# Fitting a minibinder to 2-pyrone-4,6-dicarboxylic acid hydrolase

A site built mostly from loops poses an awkward chemical problem. On this hydrolase from Burkholderiales, prolines and aromatic rings lie among charged side chains and exposed backbone, so a binder has to cover greasy patches without stranding polar groups away from water.

The target sequence: MVERARLAEGGGWDCHFHVFDASRYTLAAGSAYQPEDASLAAFRGVCRARGIGRAVLVHPSVYGADHSSYEDALAANGDWLRGVAVVYPDEATTPDARIEHWDLLGTAGTRINRLFPGAPQHPERIVERVKPFGWHVQVLTDIVEDIGLVRRIAARDVPVVVDHFGHHPHAQLLRSAGWQDLIALVREGAAWVKLSAPYRVGAQGPAWPGAQALVDQLVQANPRQLVWGSDWPHPPDHRHPFPAPDQAAIGATIAQWLPDAQLRRQVMELNPLRLYGGTRAAGR

The starting minibinder, 64 residues long: MIEEFNEEFLKDKSPQERKIIEKDFEAFKKNPEELMDGTEDLTEEELVKRYRRRMELFLEDPWQ

The two are predicted to dock like this:
């Protein structure tokens, strides 16, 4: 019986961040973009400033199938990190033994990025491959266009986690059939939502009022299905209609979106423990 | 009708960006449901519009 690395006690969770190191890790073939370096040490400093003790490393799509950056980070940091990998549908690219290895490193799910050219295809096959390991499926997509994928994953009795509110401009999102369907899935406990990256739904900082409206409806629907994420290190200024997110303004969303202490503990501590904490193997 | 992606969309993209988009578009043409849901009832024009939107979102956040 092999057990996942044990989490340190206490602290809130940042459920979505990436790291990049161009000197050590090679981007997937044909990538048009080189992210700026963003070290785990720098991220940990941000976490300390926010009182966050645990985090979820999401494998970035620009590394493709090469998980060496992901594996190195988790192997050395299992006491405070969990992960979300990117499993490919074919055995040759992602062998089952690799999925098992990632599970032992603290991986709790796999991400399906519907927006990234060259990302793995065949979403139902990916779900089939990870369901036996007890993983959830995290989806980056525009849910106004693609809510059907979220429904199909949920229908397979696998938790589905929707990234960044569903990644559609917030005013249009709120009025869409896709949002109403997502709210219903959240109410039922079938879907989860990451409260993260308000700039990806076109909300304007530093107060992010458009994102607040989305949070309010999600909390009303089911506060037990929500987690917070920073989306660190964020996109650079030149790619957005707004300045790069101020670290303080991103951190302030915790109190702004979750003003009640009991709600804040639910979203920042209890929910992530349920979604990412895992079951101890000794308790079989 | 969806044999080539809209040149107006591509005109201000780098050669590397054009290559990425065109390769992904070939995958889309073969099986649109693999890249986005609910495409079976869409006209060709609607399919191209949704593909364009997907690429716009990618280009705004190309490392996620």
């Amino acid at each position: 019986m092999v057990e996942r690395a044990r989490l340190a006690e206490g602290g809130g969770w940042d459920c979505h961040f990436h790291v990049f190191d161009a000197s050590r890790y090679t981007l997937a073939a044909g990538s048009a973009y080189q992210p700026e370096d963003a070290s785990l040490a720098a991220f940990r400093g941000v976490c300390r400033a926010r009182g966050i003790g645990r985090a979820v490393l999401v494998h970035p799509s620009v590394y493709g199938a090469d998980h060496s950056s992901y594996e190195d980070a988790l192997a050395a940091n299992g006491d405070w990190l969990r992960g979300v990998a990117v499993v490919y549908p074919d055995e040759a690219t992602t062998p089952d033994a690799r999925i098992e290895h990632w599970d032992l490193l603290g991986t709790a799910g796999t991400r399906i990025n519907r927006l990234f050219p060259g990302a793995p295809q065949h979403p139902e096959r990916i779900v089939e491959r990870v369901k036996p390991f007890g993983w959830h499926v995290q989806v980056l997509t525009d849910i106004v266009e693609d809510i059907g994928l979220v429904r199909r994953i949920a229908a397979r009795d696998v938790p589905v986690v929707v990234d960044h509110f569903g990644h559609h401009p917030h005013a249009q999102l709120l009025r869409s059939a896709g949002w109403q369907d997502l709210i219903a899935l959240v109410r039922e406990g079938a879907a989860w939502v990451k409260l993260s990256a308000p700039y990806r739904v076109g909300a304007q900082g530093p107060a992010w009022p458009g994102a607040q409206a989305l949070v309010d409806q999600l909390v009303q629907a089911n506060p037990r299905q929500l987690v917070w994420g920073s989306d660190w290190p964020h996109p650079p200024d030149h790619r957005h209609p707004f300045p790069a997110p101020d670290q303080a303004a991103i951190g302030a969303t915790i109190a702004q979106w979750l003003p009640d202490a009991q709600l804040r503990r639910q979203v920042m501590e209890l929910n992530p423990l349920r979604l990412y904490g895992g079951t101890r193997a000794a308790g079989r | 009708m969806i044999e080539e992606f809209n040149e107006e969309f591509l005109k201000d993209k780098s050669p590397q960006e054009r290559k990425i988009i065109e390769k992904d578009f070939e995958a889309f043409k073969k099986n649109p449901e693999e890249l986005m849901d609910g495409t079976e009832d869409l006209t060709e024009e609607e399919l191209v519009k949704r593909y364009r939107r997907r690429m716009e979102l990618f280009l705004e956040d190309p490392w996620q």

A script chose the substitutions, and each mutant was compared with the baseline, the best design up to that point. All structures and binding outcomes here came from computation, and none was measured.

## L to Q at position 57

The binder's L57, in helix 3, rested against target L115 and D142. The predicted consequence of glutamine was greatly weakened binding. The mutant had no reliable bound pose, perhaps because a polar amide made a poor partner for the target's leucine.

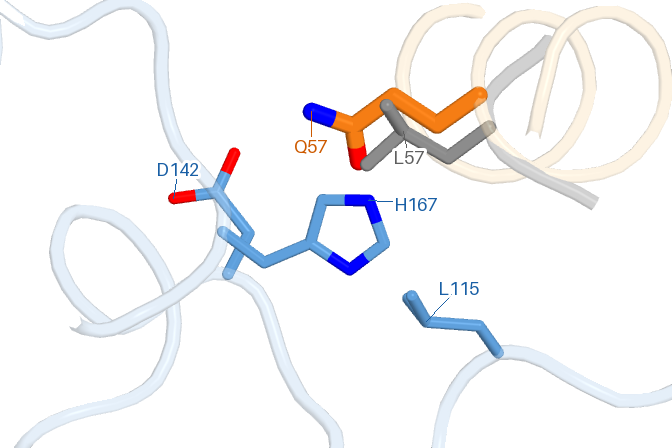
L to Q at position 57, overlaid on the baseline pose near target L115, D142 and H167, with the old side chain gray, the new one orange and target residues blue. Throughout, dashed lines are the polar contacts of just the one model drawn; a bond that most other predictions lack is treated as absent in the text.

## R to D at position 54 and E to D at position 60

In helix 3, binder R54 hydrogen-bonded to the backbone of target R114 and leaned on L115, while binder E60 only grazed target H240. Swapping in both aspartates left a far weaker predicted binder, which could not be placed with confidence. Losing the arginine was the likelier cause, since aspartate lacks its reach and hydrogen-bond donors, but neither substitution was tested alone.

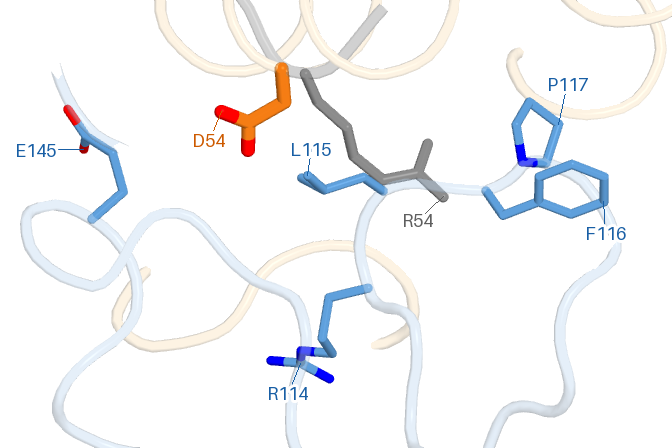
R to D at position 54, overlaid on the baseline pose near target R114, L115 and F116.

## M to V at position 55

Binder M55, also in helix 3, lay against target P117. With valine, the computed affinity stayed about where it was, and the baseline kept methionine. The shorter side chain made no lasting target contact, and binder Q16 lost its hydrogen bond to the backbone of target S31. Both interactions appeared dispensable.

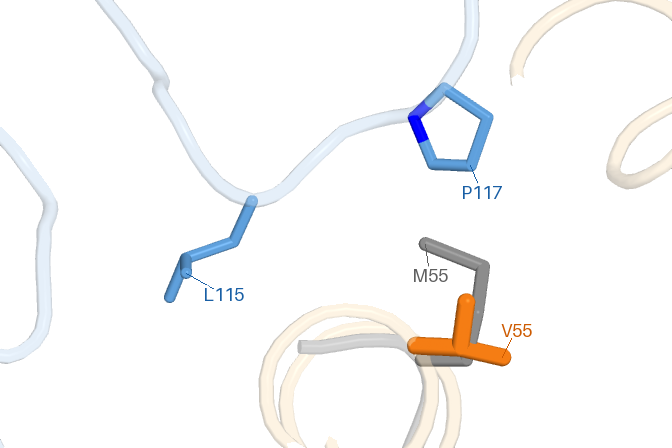
M to V at position 55, with target L115 and P117.

## E to L at position 34

From a binder loop, E34 hydrogen-bonded to target H122 and its backbone, and used its own backbone to bond with target R114. When leucine took its place, predicted affinity fell. No dependable pose emerged, though a plausible reason was that leucine's side chain offered these polar neighbors no hydrogen bonds.

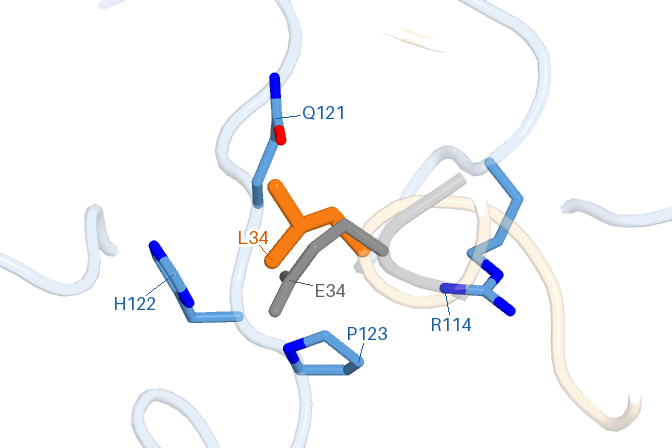
E to L at position 34, overlaid on the baseline pose near target R114, Q121 and H122.

## F to P at position 58

The ring of binder F58, in helix 3, sat against target F116 and P117. For the binder carrying proline, modelled association was strongly disfavored relative to the baseline, and its placement was uncertain. Proline removes both the aromatic surface and a backbone hydrogen-bond donor, so it may have damaged the contact and the helix together.

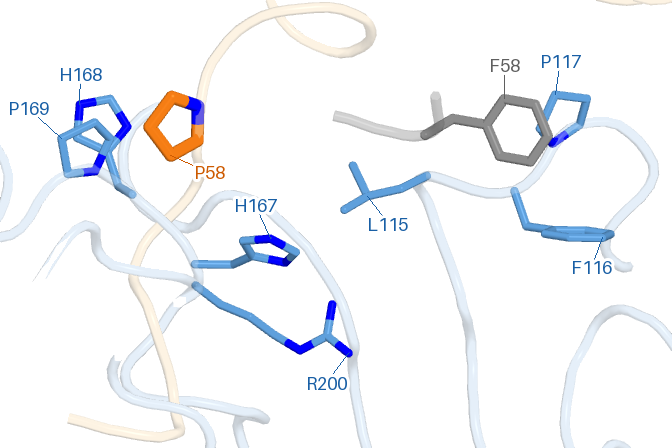
F to P at position 58, overlaid on the baseline pose near target L115, F116 and P117.

## R to K at position 53

Binder R53 formed a salt bridge from helix 3 to target D142. Set against the baseline, the lysine mutant was far inferior in predicted binding and lacked a convincing pose. Positive charge alone was apparently insufficient. Arginine's longer reach and flat, forked tip may have been needed to meet the carboxylate.

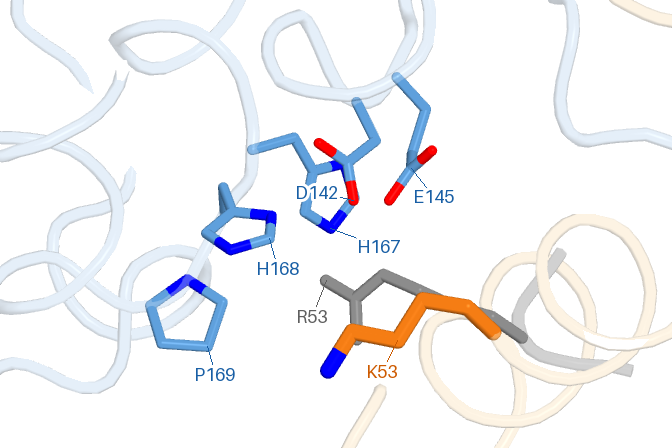
R to K at position 53, overlaid on the baseline pose near target D142 and E145.

## D to I at position 24

In helix 2, binder D24 touched target P117. Isoleucine brought a large loss of predicted binding, with no trustworthy pose to inspect. The old contact did not explain this, since a hydrophobic side chain would ordinarily suit a proline ring.

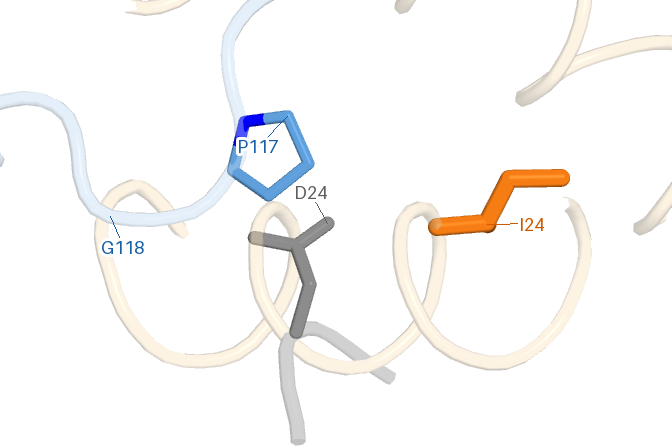
D to I at position 24, overlaid on the baseline pose near target P117 and G118.

## D to K at position 37 and L to G at position 57

The binder's loop residue D37 made a salt bridge with target R152 and hydrogen bonds with target D146 and G148. Binder L57 covered target L115 and D142. Putting in lysine and glycine produced a far weaker binder in the model, with no settled position on the target. Lysine could have repelled R152, while glycine removed a packing side chain and could have loosened helix 3. Their shares of the loss could not be separated.

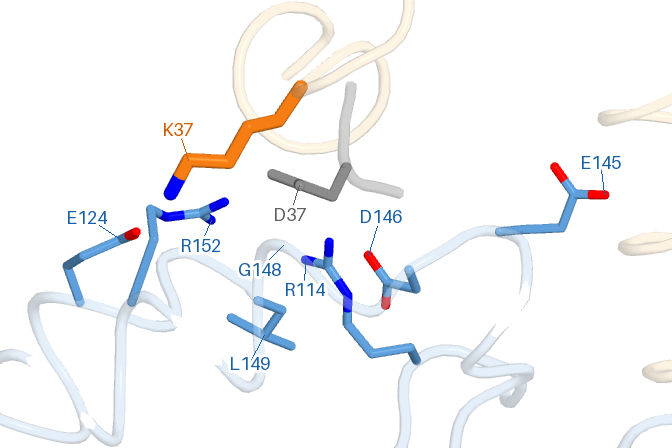
D to K at position 37, overlaid on the baseline pose near target D146, G148 and R152.

## P to V at position 62

P62, in the binder's tail, nestled against target Y33 and R239. With valine there, predicted affinity fell sharply, and the new contacts could not be read reliably. Valine is also nonpolar, so the missing ingredient may have been proline's ring, which restricts the backbone and could have held the tail in shape.

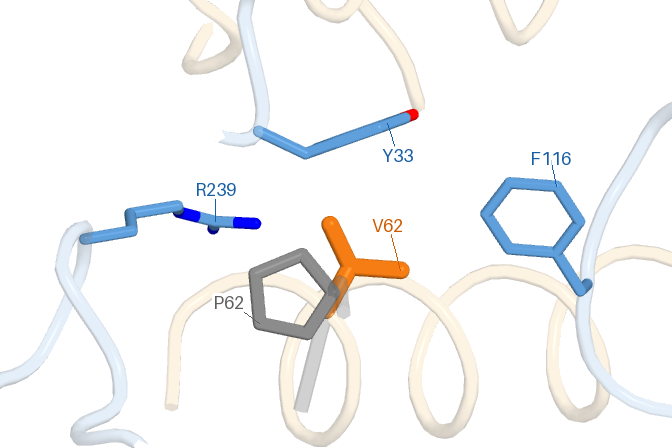
P to V at position 62, with target Y33, F116 and R239.

## Q to G at position 64

The binder's last residue, Q64, hydrogen-bonded to target R111 and touched L140, while its backbone bonded to target S61 and N113. When it was trimmed to glycine, predicted affinity rose, and this mutant replaced the starting design as the baseline.

G64 bonded to target R111 through its backbone. Elsewhere, binder L59 met target R239 and the backbone of binder E60 bonded to target R200, although binder K13 approached the like-charged R239 and binder Q16 lost its bond to target S31. A small, flexible terminus probably let the neighboring residues seat better.

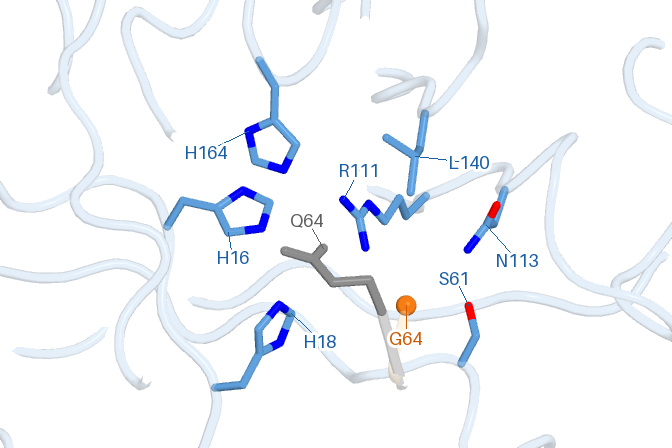
Q to G at position 64, with target S61, R111, N113 and L140.

## F to L at position 58 and W to L at position 63

Binder F58 still lay on target F116 and P117. In the tail, W63 sat among target F20, Y33, P35, V62 and P235, pairing its backbone with that of target S61 and V62. For the double leucine mutant, computed association was heavily disfavored, and no clear pose was found. Leucine probably could not replace the broad surface of an aromatic ring, though either position could have been responsible.

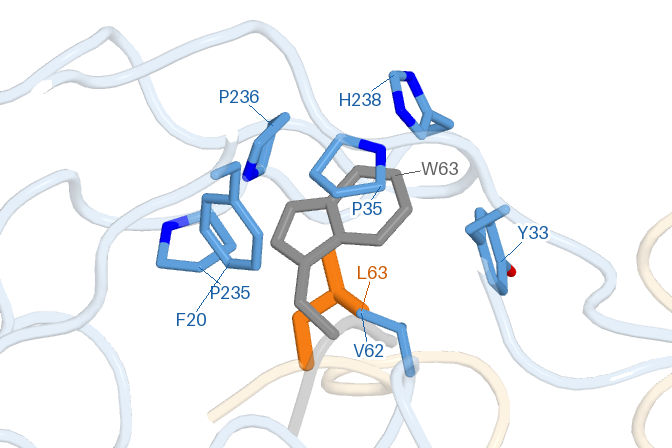
W to L at position 63, with target F20, Y33, P35, V62 and P235.

## D to K at position 12 and D to E at position 37

Both were binder loop positions. D12 only brushed target R239, while D37 formed salt bridges with target R114 and R152, close to the acidic D146. Compared with the baseline, this mutant's predicted binding was inferior.

Binder K12 found no steady partner. Binder E37 kept the bridge to target R152 and reached L149, but lost the bridge to R114. The longer acid may have fitted less well between the arginines, although the charge reversal at position 12 could also have contributed.

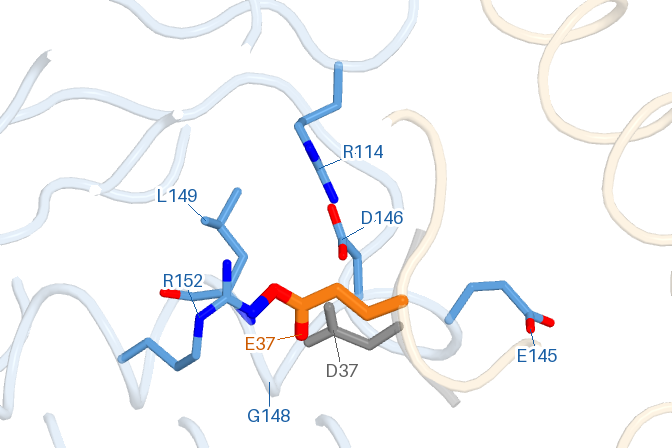
D to E at position 37, with target R114, D146, L149 and R152.

## W to Y at position 63

Binder W63 occupied the pocket lined by target F20, Y33, P35, V62 and P235. The predicted consequence of tyrosine was essentially preserved binding, and the baseline retained tryptophan. Y63 kept the same neighbors and backbone hydrogen bonds and also touched target Q34, suggesting that the pocket accepted either aromatic ring.

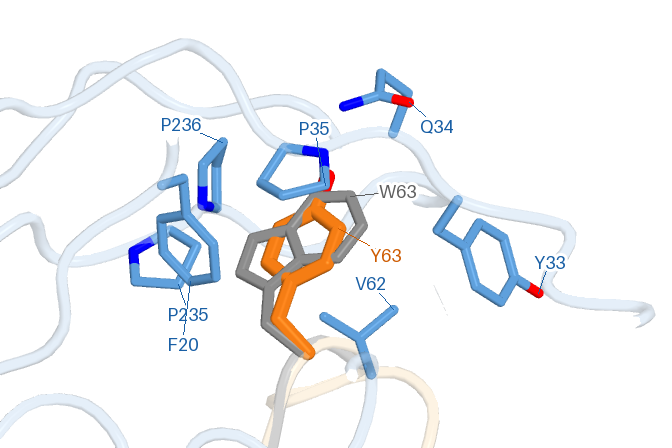
W to Y at position 63, with target F20, Y33, Q34, P35 and P235.

## R to Y at position 50

From helix 3, binder R50 engaged target E145 through a salt bridge, packing and a hydrogen bond to its backbone. Swapping in tyrosine left a much weaker predicted binder with no well-defined pose. A neutral ring presumably could not stand in for the charge pairing.

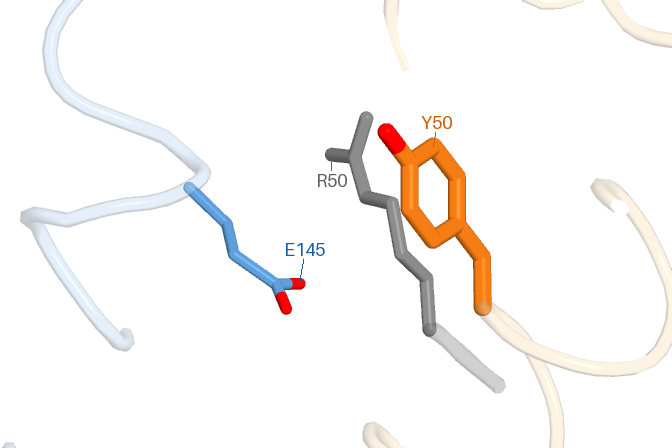
R to Y at position 50, overlaid on the baseline pose near target E145.

## Q to K at position 16

Binder Q16, in helix 2, had no persistent target contact in this baseline. With lysine, modelled affinity remained about level, and the substitution was not carried forward. K16 rested on target A32, a contact that seemed too modest to matter.

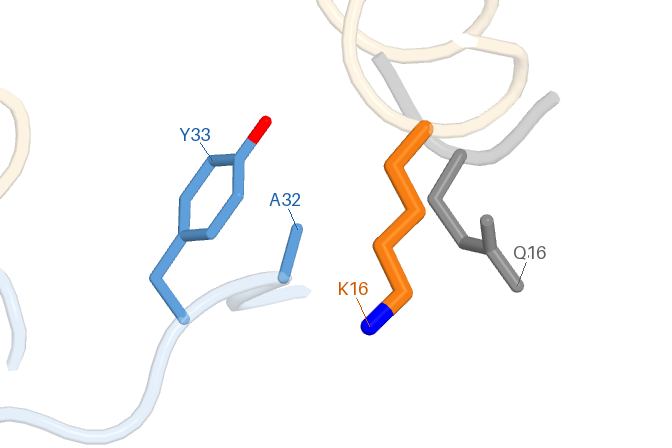
Q to K at position 16, with the old binder overlaid on the new pose near target A32 and Y33.

## F to W at position 58 and W to Y at position 63

Binder F58 covered target F116 and P117, and binder W63 filled the pocket around target F20 and P35. Through this pair of substitutions, predicted affinity rose, and both entered the baseline.

W58 kept the same partners, while Y63 added contact with target P236 and a hydrogen bond to H238. Binder Q16 and D24 gained bonds to the backbones of target G30 and G118, respectively, and binder E34 touched target Q121. Because tyrosine alone had been neutral, the gain seemed to require the larger ring at position 58, perhaps through a subtle reseating of the binder. Whether W58 would have helped without Y63 was not tested.

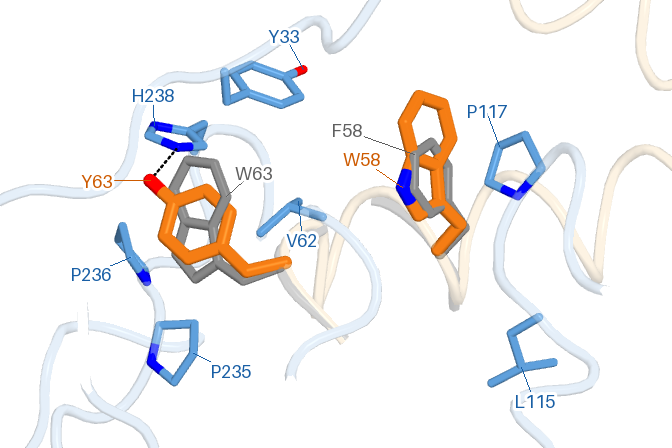
F to W at position 58 and W to Y at position 63, with target Y33, P117, P236 and H238.

## L to Y at position 35

The binder's loop residue L35 lay against target Q121. For the mutant carrying tyrosine, predicted association was favored over the baseline, and the substitution was kept.

Y35 settled on target P120, as did binder E34, which gave up its contact with target Q121 and its bonds to R114 and the H122 backbone. Binder D37 gained a salt bridge to target R114 and a bond to the L149 backbone. Aromatic rings pair well with proline, and that pairing, together with the rearranged loop contacts, probably outweighed the lost bonds.

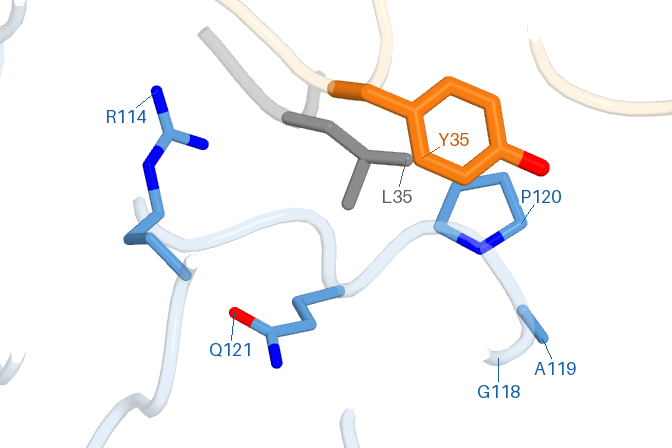
L to Y at position 35, with target R114, P120 and Q121.

## The final design

The best design combined L to Y at position 35, F to W at position 58, W to Y at position 63 and Q to G at position 64. It was predicted to bind far better than the start, and its interface was modelled with confidence.

Its sequence: MIEEFNEEFLKDKSPQERKIIEKDFEAFKKNPEEYMDGTEDLTEEELVKRYRRRMELWLEDPYG

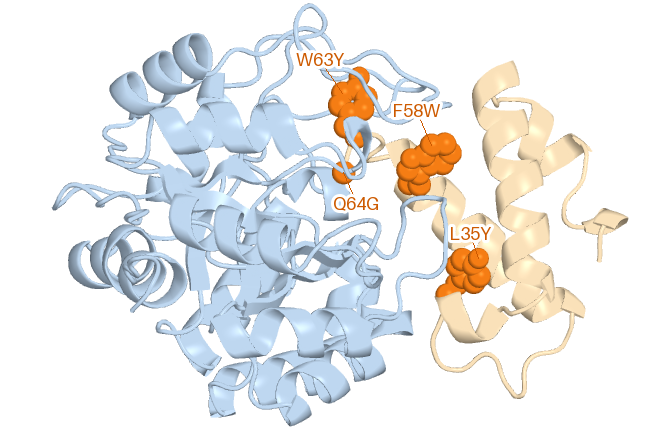
The final complex, with the target pale blue, the binder pale orange and side chains that differ from the start as orange spheres.

## What this target wants from a binder

The predictions favored aromatic side chains against the target's proline-rich loops: binder Y35 on target P120, binder W58 on target Y33, F116 and P117, and binder Y63 in the pocket around target F20 and P235. Tryptophan served equally at position 63 while position 58 was phenylalanine. The tail did best with proline at 62 and glycine at 64.

Along helix 3, the models favored arginines at 50 and 53, facing target E145 and D142, and leucine at 57 against target L115. Paired substitutions gave less direct support for arginine at 54, bonded to the target backbone, and aspartate at 37, between target R114 and R152. Positions 16 and 55 tolerated the substitutions tried.

The changes to avoid, by these predictions, were replacing the acids at 24 or 34 with hydrophobic residues, making position 57 polar, putting proline at 58, and removing the aromatic rings at 58 and 63 together. Even lysine for arginine at 53 was costly, suggesting that this site needed the shape of a side chain as well as its charge.